The target is the ATP-dependent Clp protease adapter protein ClpS from Paraburkholderia phymatum.

Target sequence: MAIIPDKQDNTVLERQEQKLKPPAMFKVVLLNDDFTPMEFVVMIVQEYFNKDRETATQIMLKVHREGRGVCGVYTRDIASTKVEQVVTHARQAGHPLQCVMEEA

Starting antibody Fv, numbered sequentially along each chain: VH: EVQLVQSGAEVKKPGSSVKVSCKASGGSFIQPLISWVRQAPGQGLEWMGVIILSSGKANYAQKFQGRVTITADESTSTAYMELSSLRSEDTAVYYCARKVRIDDEYKSIMYWGQGTLVTVSS VL: NFMLTQPHSVSESPGKTVTISCTRSSGSIDYSRVQWYQQRPGSAPTTVIYDNSNRPSGVPDRFSGSIDSSSNSASLTISGLKTEDEADYYCQSADYDVAGKVFGGGTKLTVL

Co-folded model of the target and the binder:
């Protein structure tokens, strides 16, 4: 499916259609890798997804038990930023934790 | 068409080293990890270690600490396992393995290379 | 550090059902997910169960995996046995304490 950037299209109809569409929302998802410590995952969820300890632990357990856990739902730009921040932090800490985004 | 292609069989003398390569191609490798596992003749699977491709950081099983070095070339998606001070009990098939994405929810399963026989004999 | 213990061998007739156990020696079996691999002679292992109970595409539904927390074990069950199921089977889980993988000792399945 081709994505046509708004900057390349000046038609009034396309601009009005974009204003009428709800913004696409994206899940930010942590994936289990069997190597990243559970405590690190809890910290990541608290730090980047603004969850309290109990909720972050529940998300970590879901990643652990089911292989993936949704940390939040955001607009494209925010989701992309959170994915980048999480992956960067994980790699700096020496962990293979993977974070992805998928349309909600 | 996922492929994990390993280098060919090797015959080595005791006290030498061997370096086995594993090149990944095809498929969606969402986890940046390559694991190494060996299997002596008639024996079970034995985990040796893992490398994170993007950082080059490796973790090793305690049994192999000090003798094994796992490295990677991120640009070619290739990992290498070098085992030094070889002994006859190091005769085994050496496998690389990596998780491959299998659906739109990023579920993944372990895919294995074809194996590399390393024979250590006089 | 823990071990996964499997029976050395199991055998059963075609059409019957076999269960291969995988018992964790310390810590809870629930701490990490269990994978099951099939290895035919001369071949690399292939995944038949991942994440405790899921089957990859192409694996027949007569293969099933389960967890029993009370016995601290995982099980691979193969119903409707076929001669092509004759292989070695390994369970595997993660050891988060050392950032590593643990394999069971393997089970040779013979279909008589």

All structures and outcomes here are computed predictions, untested by experiment.

## Mutant 1

Heavy-chain D103N comes with light-chain A99G. D103 has no stable target contact, while A99 rests on target F35. Against the parent, here the starting design, predicted binding is equivalent. N103 also finds no partner, and G99 only grazes target D34 and F35, so the alanine methyl seems dispensable.

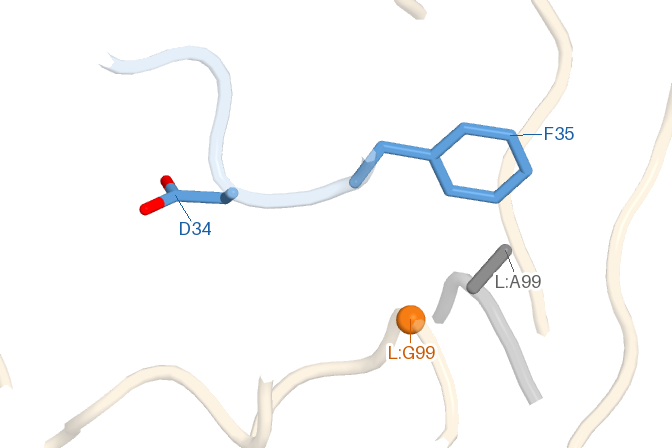
Light-chain A99G beside target D34 and F35, with the old side chain gray, the new one orange and target residues blue. These views use one predicted model apiece and draw its polar contacts as dashes; the discussion ignores those that don't recur across predictions.

## Mutant 2

Heavy-chain I30S is paired with light-chain K101L. I30 touches target L31 and makes a backbone hydrogen bond to Q98; K101 forms a salt bridge with target D34 and touches F35. After these substitutions, the binder is expected to bind tighter, and it becomes the parent.

S30 has no lasting contact, while L101 lies against target D34 and F35. Leucine may suit the phenyl ring better than a charged side chain does, but neither substitution is tested alone.

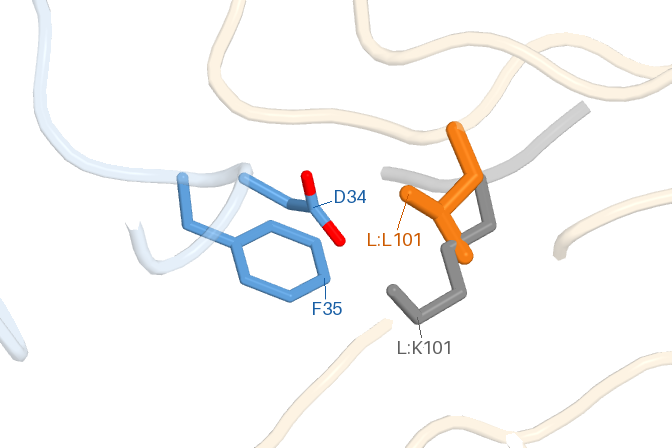
Light-chain K101L with target D34 and F35.

## Mutant 3

Light-chain R33W/Y96T/L101Y changes three contact residues. R33 touches target N32, R65 and E66; Y96 hydrogen-bonds to target N32 and meets D34, M38 and H64; L101 covers target D34 and F35. The predicted call is reduced binding, so the parent stays.

W33 lies along target R65 to G67 and Y101 hydrogen-bonds to target D34, but T96 reaches only target F35. Losing the tyrosine's broad reach at position 96 is one plausible cause.

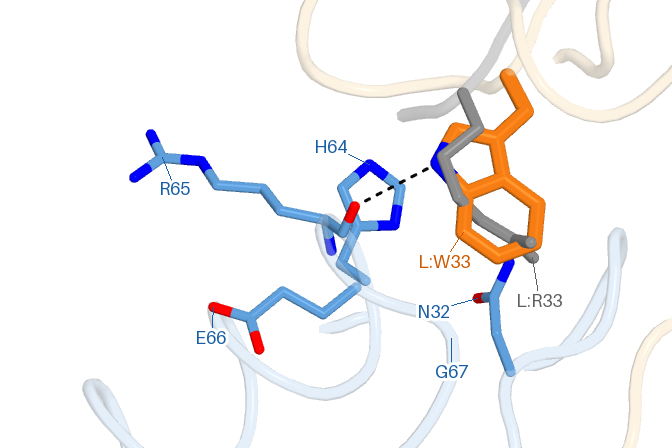
Light-chain R33W with target N32 and H64 to G67.

## Mutant 4

Light-chain Y31I replaces a tyrosine lying against target M38 and L61. In the model, it appears to boost binding, and it is carried forward. Isoleucine touches the same helical residues, so I suspect a compact aliphatic side chain fits this nonpolar patch better than a bulky phenol.

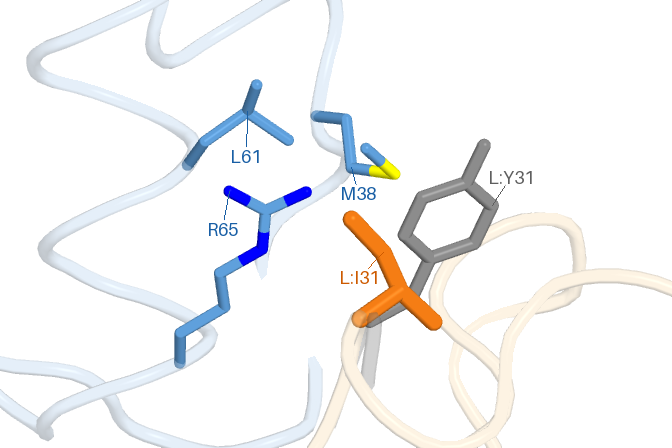
Light-chain Y31I near target M38, L61 and R65.

## Mutant 5

Heavy-chain Q31N/E105G alters a glutamine hydrogen-bonded to target R91 and a glutamate that grazes target R68. The modelled interaction is unaffected, and the parent stays. N31 loses that bond and G105 only brushes target L31. Heavy-chain R101 picks up target L31 and the N32 backbone, which may compensate.

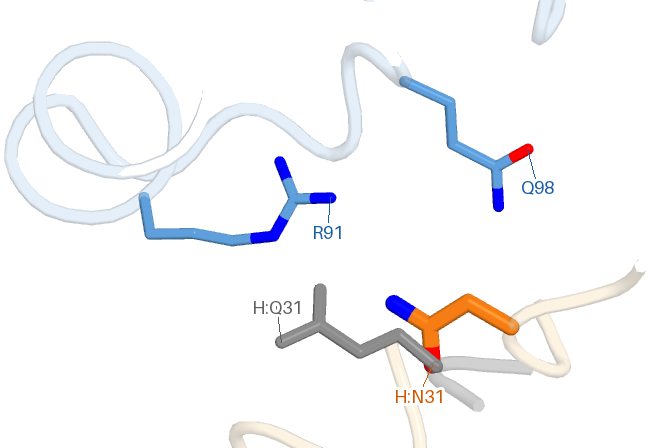
Heavy-chain Q31N with target R91 and Q98.

## Mutant 6

Heavy-chain D104P joins light-chain I31L/R33S. D104 has no stable partner, I31 sits on target M38 and L61, and R33 contacts target N32, R65, E66 and the H64 backbone. There is reason to expect weaker binding, so the set is dropped.

P104 skims target E102, light-chain L31 keeps only target M38, and S33 retains target H64 and R65. Thinner light-chain coverage could explain this, as could proline constraining the heavy-chain loop.

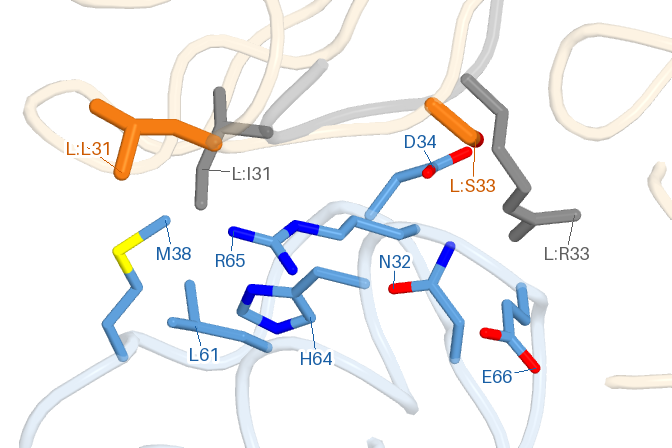
Light-chain I31L/R33S with target N32, M38, L61 and H64 to E66.

## Mutant 7

Heavy-chain K57T replaces a lysine that hardly reaches target G94. Its computed binding is judged equivalent to that of the parent, which stays. Threonine settles against G94, but that small contact apparently adds little.

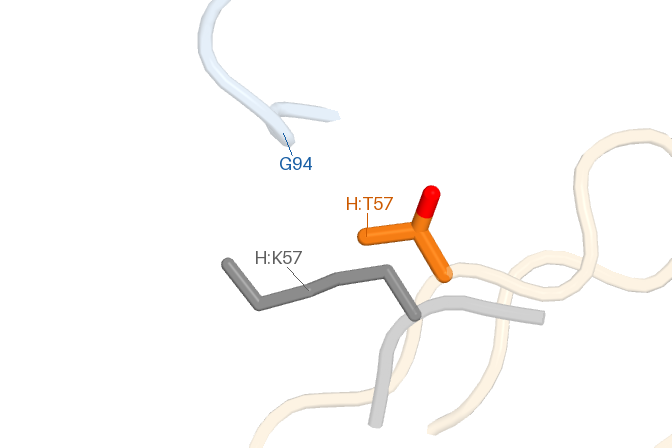
Heavy-chain K57T beside target G94.

## Mutant 8

Heavy-chain Q31N comes with light-chain I31S. The glutamine bonds to target R91, and the isoleucine covers target M38 and L61. With both changed, the binder is predicted to bind more loosely, and neither is kept.

N31 only grazes target R91 and Q98, S31 leaves the nonpolar patch, and heavy-chain Y106 loses target L31 and V100. Since Q31N is tolerated in mutant 5, the serine is the likelier cause, though it is not isolated.

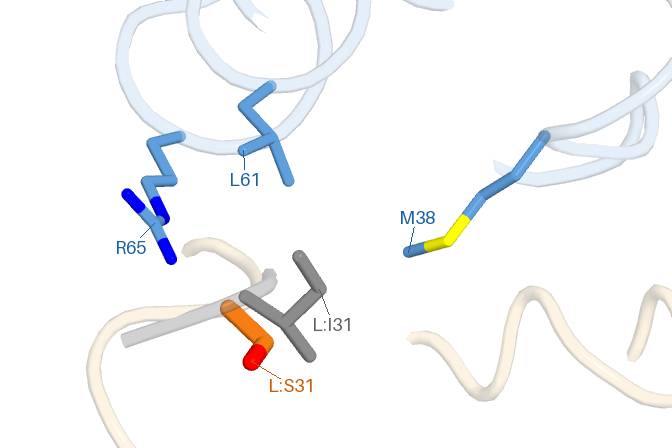
Light-chain I31S near target M38, L61 and R65.

## Mutant 9

Next is heavy-chain K57I with light-chain R33P. K57 skims target G94, while R33 contacts target N32 and H64 to E66. The prediction is no change in binding, so the parent stays. I57 meets target R91 and G94, and P33 keeps only target R65. Either the arginine's other contacts matter little, or the isoleucine offsets their loss.

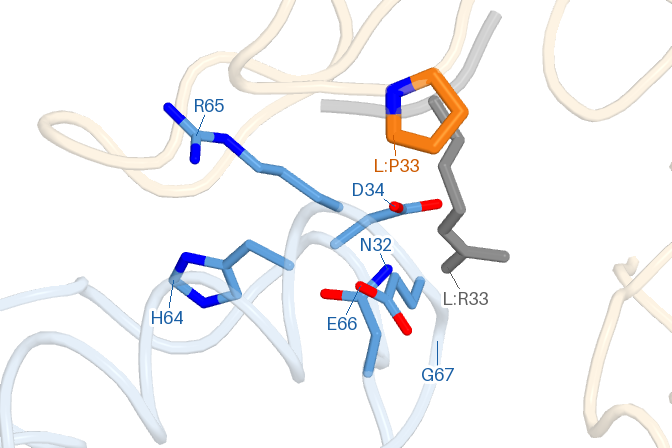
Light-chain R33P with target N32, D34 and H64 to G67.

## Mutant 10

Heavy-chain L33G removes a side chain resting on target F35 and P96. It appears neutral in the model and is not kept. Glycine makes no stable contact, but heavy-chain P32 now meets target P96 and heavy-chain Q31 bonds to target Q98, so the loop may make up the difference.

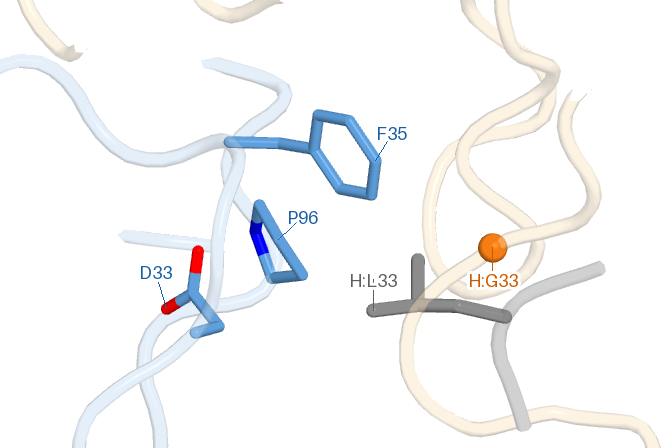
Heavy-chain L33G with target D33, F35 and P96.

## Mutant 11

Here the substitutions are heavy-chain Q31N/D104R/E105G. Q31 bonds to target R91, D104 has no stable partner, and E105 grazes target R68. The predicted interaction benefits slightly, making this the parent.

N31 hydrogen-bonds to the target P96 backbone, R104 forms a salt bridge with target E102, and G105 brushes target L31. Only D104R separates this from neutral mutant 5, so the small gain plausibly comes from the new charge pair.

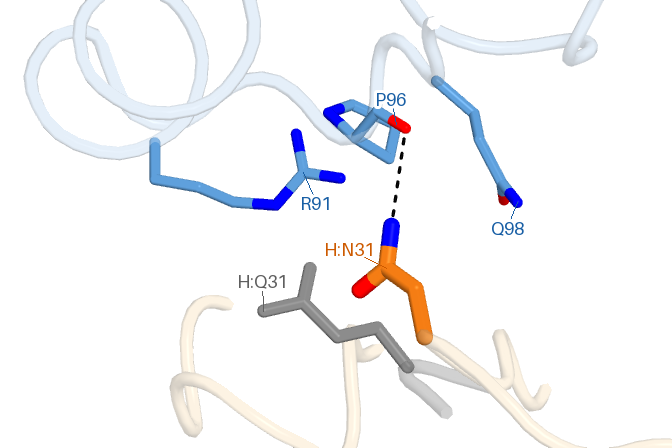
Heavy-chain Q31N with target R91, P96 and Q98.

## Mutant 12

Heavy-chain G105R accompanies light-chain I31Y/R33K. In the parent, G105 brushes target L31, I31 touches target M38, and R33 lies against target R65 and E66. Binding is expected to be far weaker, and the parent stays.

R105 barely reaches target R68, Y31 touches target L61 instead of M38, and K33 adds a bond to the target E66 backbone. Restoring the tyrosine undoes mutant 4 and probably contributes, but the contacts don't explain so large a drop.

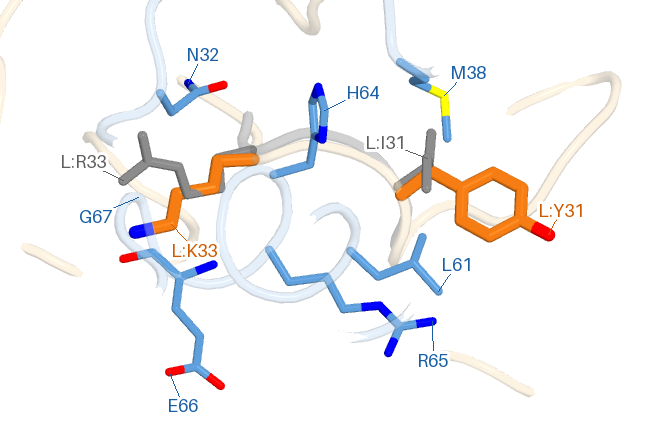
Light-chain I31Y/R33K with target M38, L61, R65 and E66.

## Mutant 13

Heavy-chain I52H comes with light-chain I31E/A99G. The old residues touch target P96, M38 and F35, respectively. Predicted binding is judged equivalent, so nothing is carried forward.

H52 keeps target P96 and adds R91, E31 grazes target H64 and R65, and G99 grazes target D34 and F35. Light-chain I31 thus seems replaceable in this combination, perhaps because the histidine compensates or the glutamate suits the nearby positive charge.

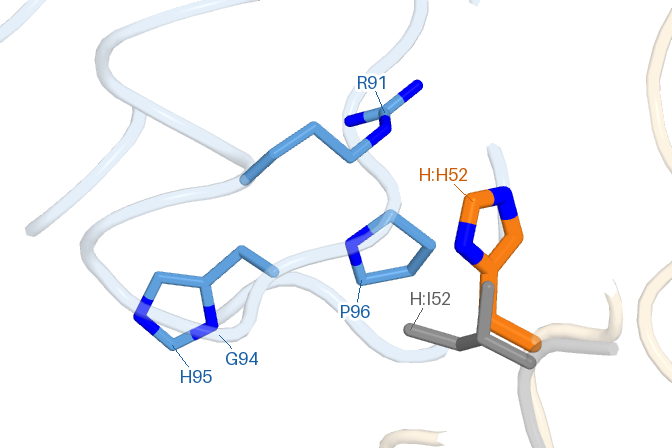
Heavy-chain I52H with target R91 and G94 to P96.

## Mutant 14

Heavy-chain K99N replaces a lysine salt-bridged to target D34. Afterward, the binder is predicted to bind as before, and the parent stays. N99 only brushes target F35, but light-chain Y96 gains a hydrogen bond to target D34, possibly satisfying the carboxylate another way.

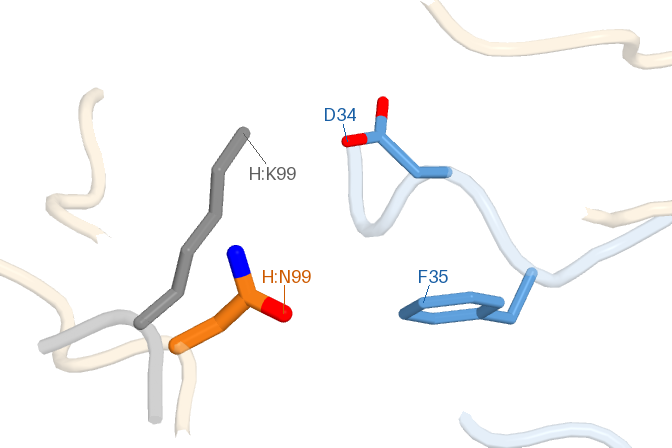
Heavy-chain K99N beside target D34 and F35.

## Mutant 15

Heavy-chain Y106R is paired with light-chain A99G. Y106 lies against target L31 and R68 and hydrogen-bonds to R68 and E102; A99 touches target F35. The predicted call is enhanced binding, and both are kept.

R106 rests against target R68 despite their like charges, and G99 grazes target D34 and F35. Heavy-chain R104 and light-chain D30 gain backbone hydrogen bonds to target R68 and R65, respectively, which may outweigh the repulsion. A99G otherwise appears in neutral mutants, which hints at Y106R without isolating it.

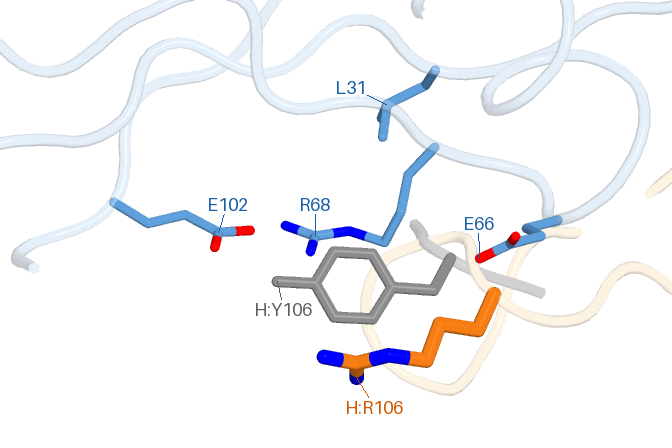
Heavy-chain Y106R with target L31, E66, R68 and E102.

## What the predictions favor

Mutant 15 is the overall best, with predicted binding far better than the start. It carries heavy-chain I30S/Q31N/D104R/E105G/Y106R and light-chain Y31I/A99G/K101L.

Final sequence: VH: EVQLVQSGAEVKKPGSSVKVSCKASGGSFSNPLISWVRQAPGQGLEWMGVIILSSGKANYAQKFQGRVTITADESTSTAYMELSSLRSEDTAVYYCARKVRIDRGRKSIMYWGQGTLVTVSS VL: NFMLTQPHSVSESPGKTVTISCTRSSGSIDISRVQWYQQRPGSAPTTVIYDNSNRPSGVPDRFSGSIDSSSNSASLTISGLKTEDEADYYCQSADYDVGGLVFGGGTKLTVL

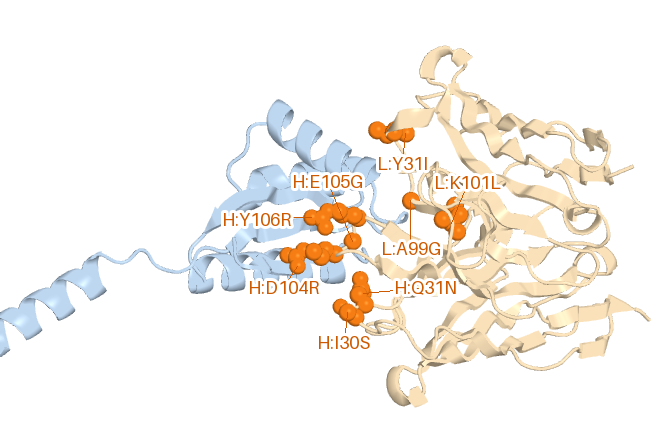
The final complex, with the target pale blue, the binder pale orange and side chains that differ from the start as orange spheres.

The predictions favor surrounding target F35 with nonpolar side chains, here light-chain L101 and heavy-chain L33, W47 and V50. Next to these, light-chain Y96 offers a ring to target M38 and H64 and hydrogen bonds to N32 and D34. Near target M38 and L61, light-chain position 31 does better with isoleucine than tyrosine. Heavy-chain arginine at 104, facing target E102, is slightly favored, and the best design has another at 106 against target R68.

Heavy-chain positions 33, 57 and 99 tolerate the substitutions tried. I would avoid tyrosine at light-chain 31 and be wary of serine there, or of shrinking light-chain Y96, though those last two warnings rest on combined substitutions.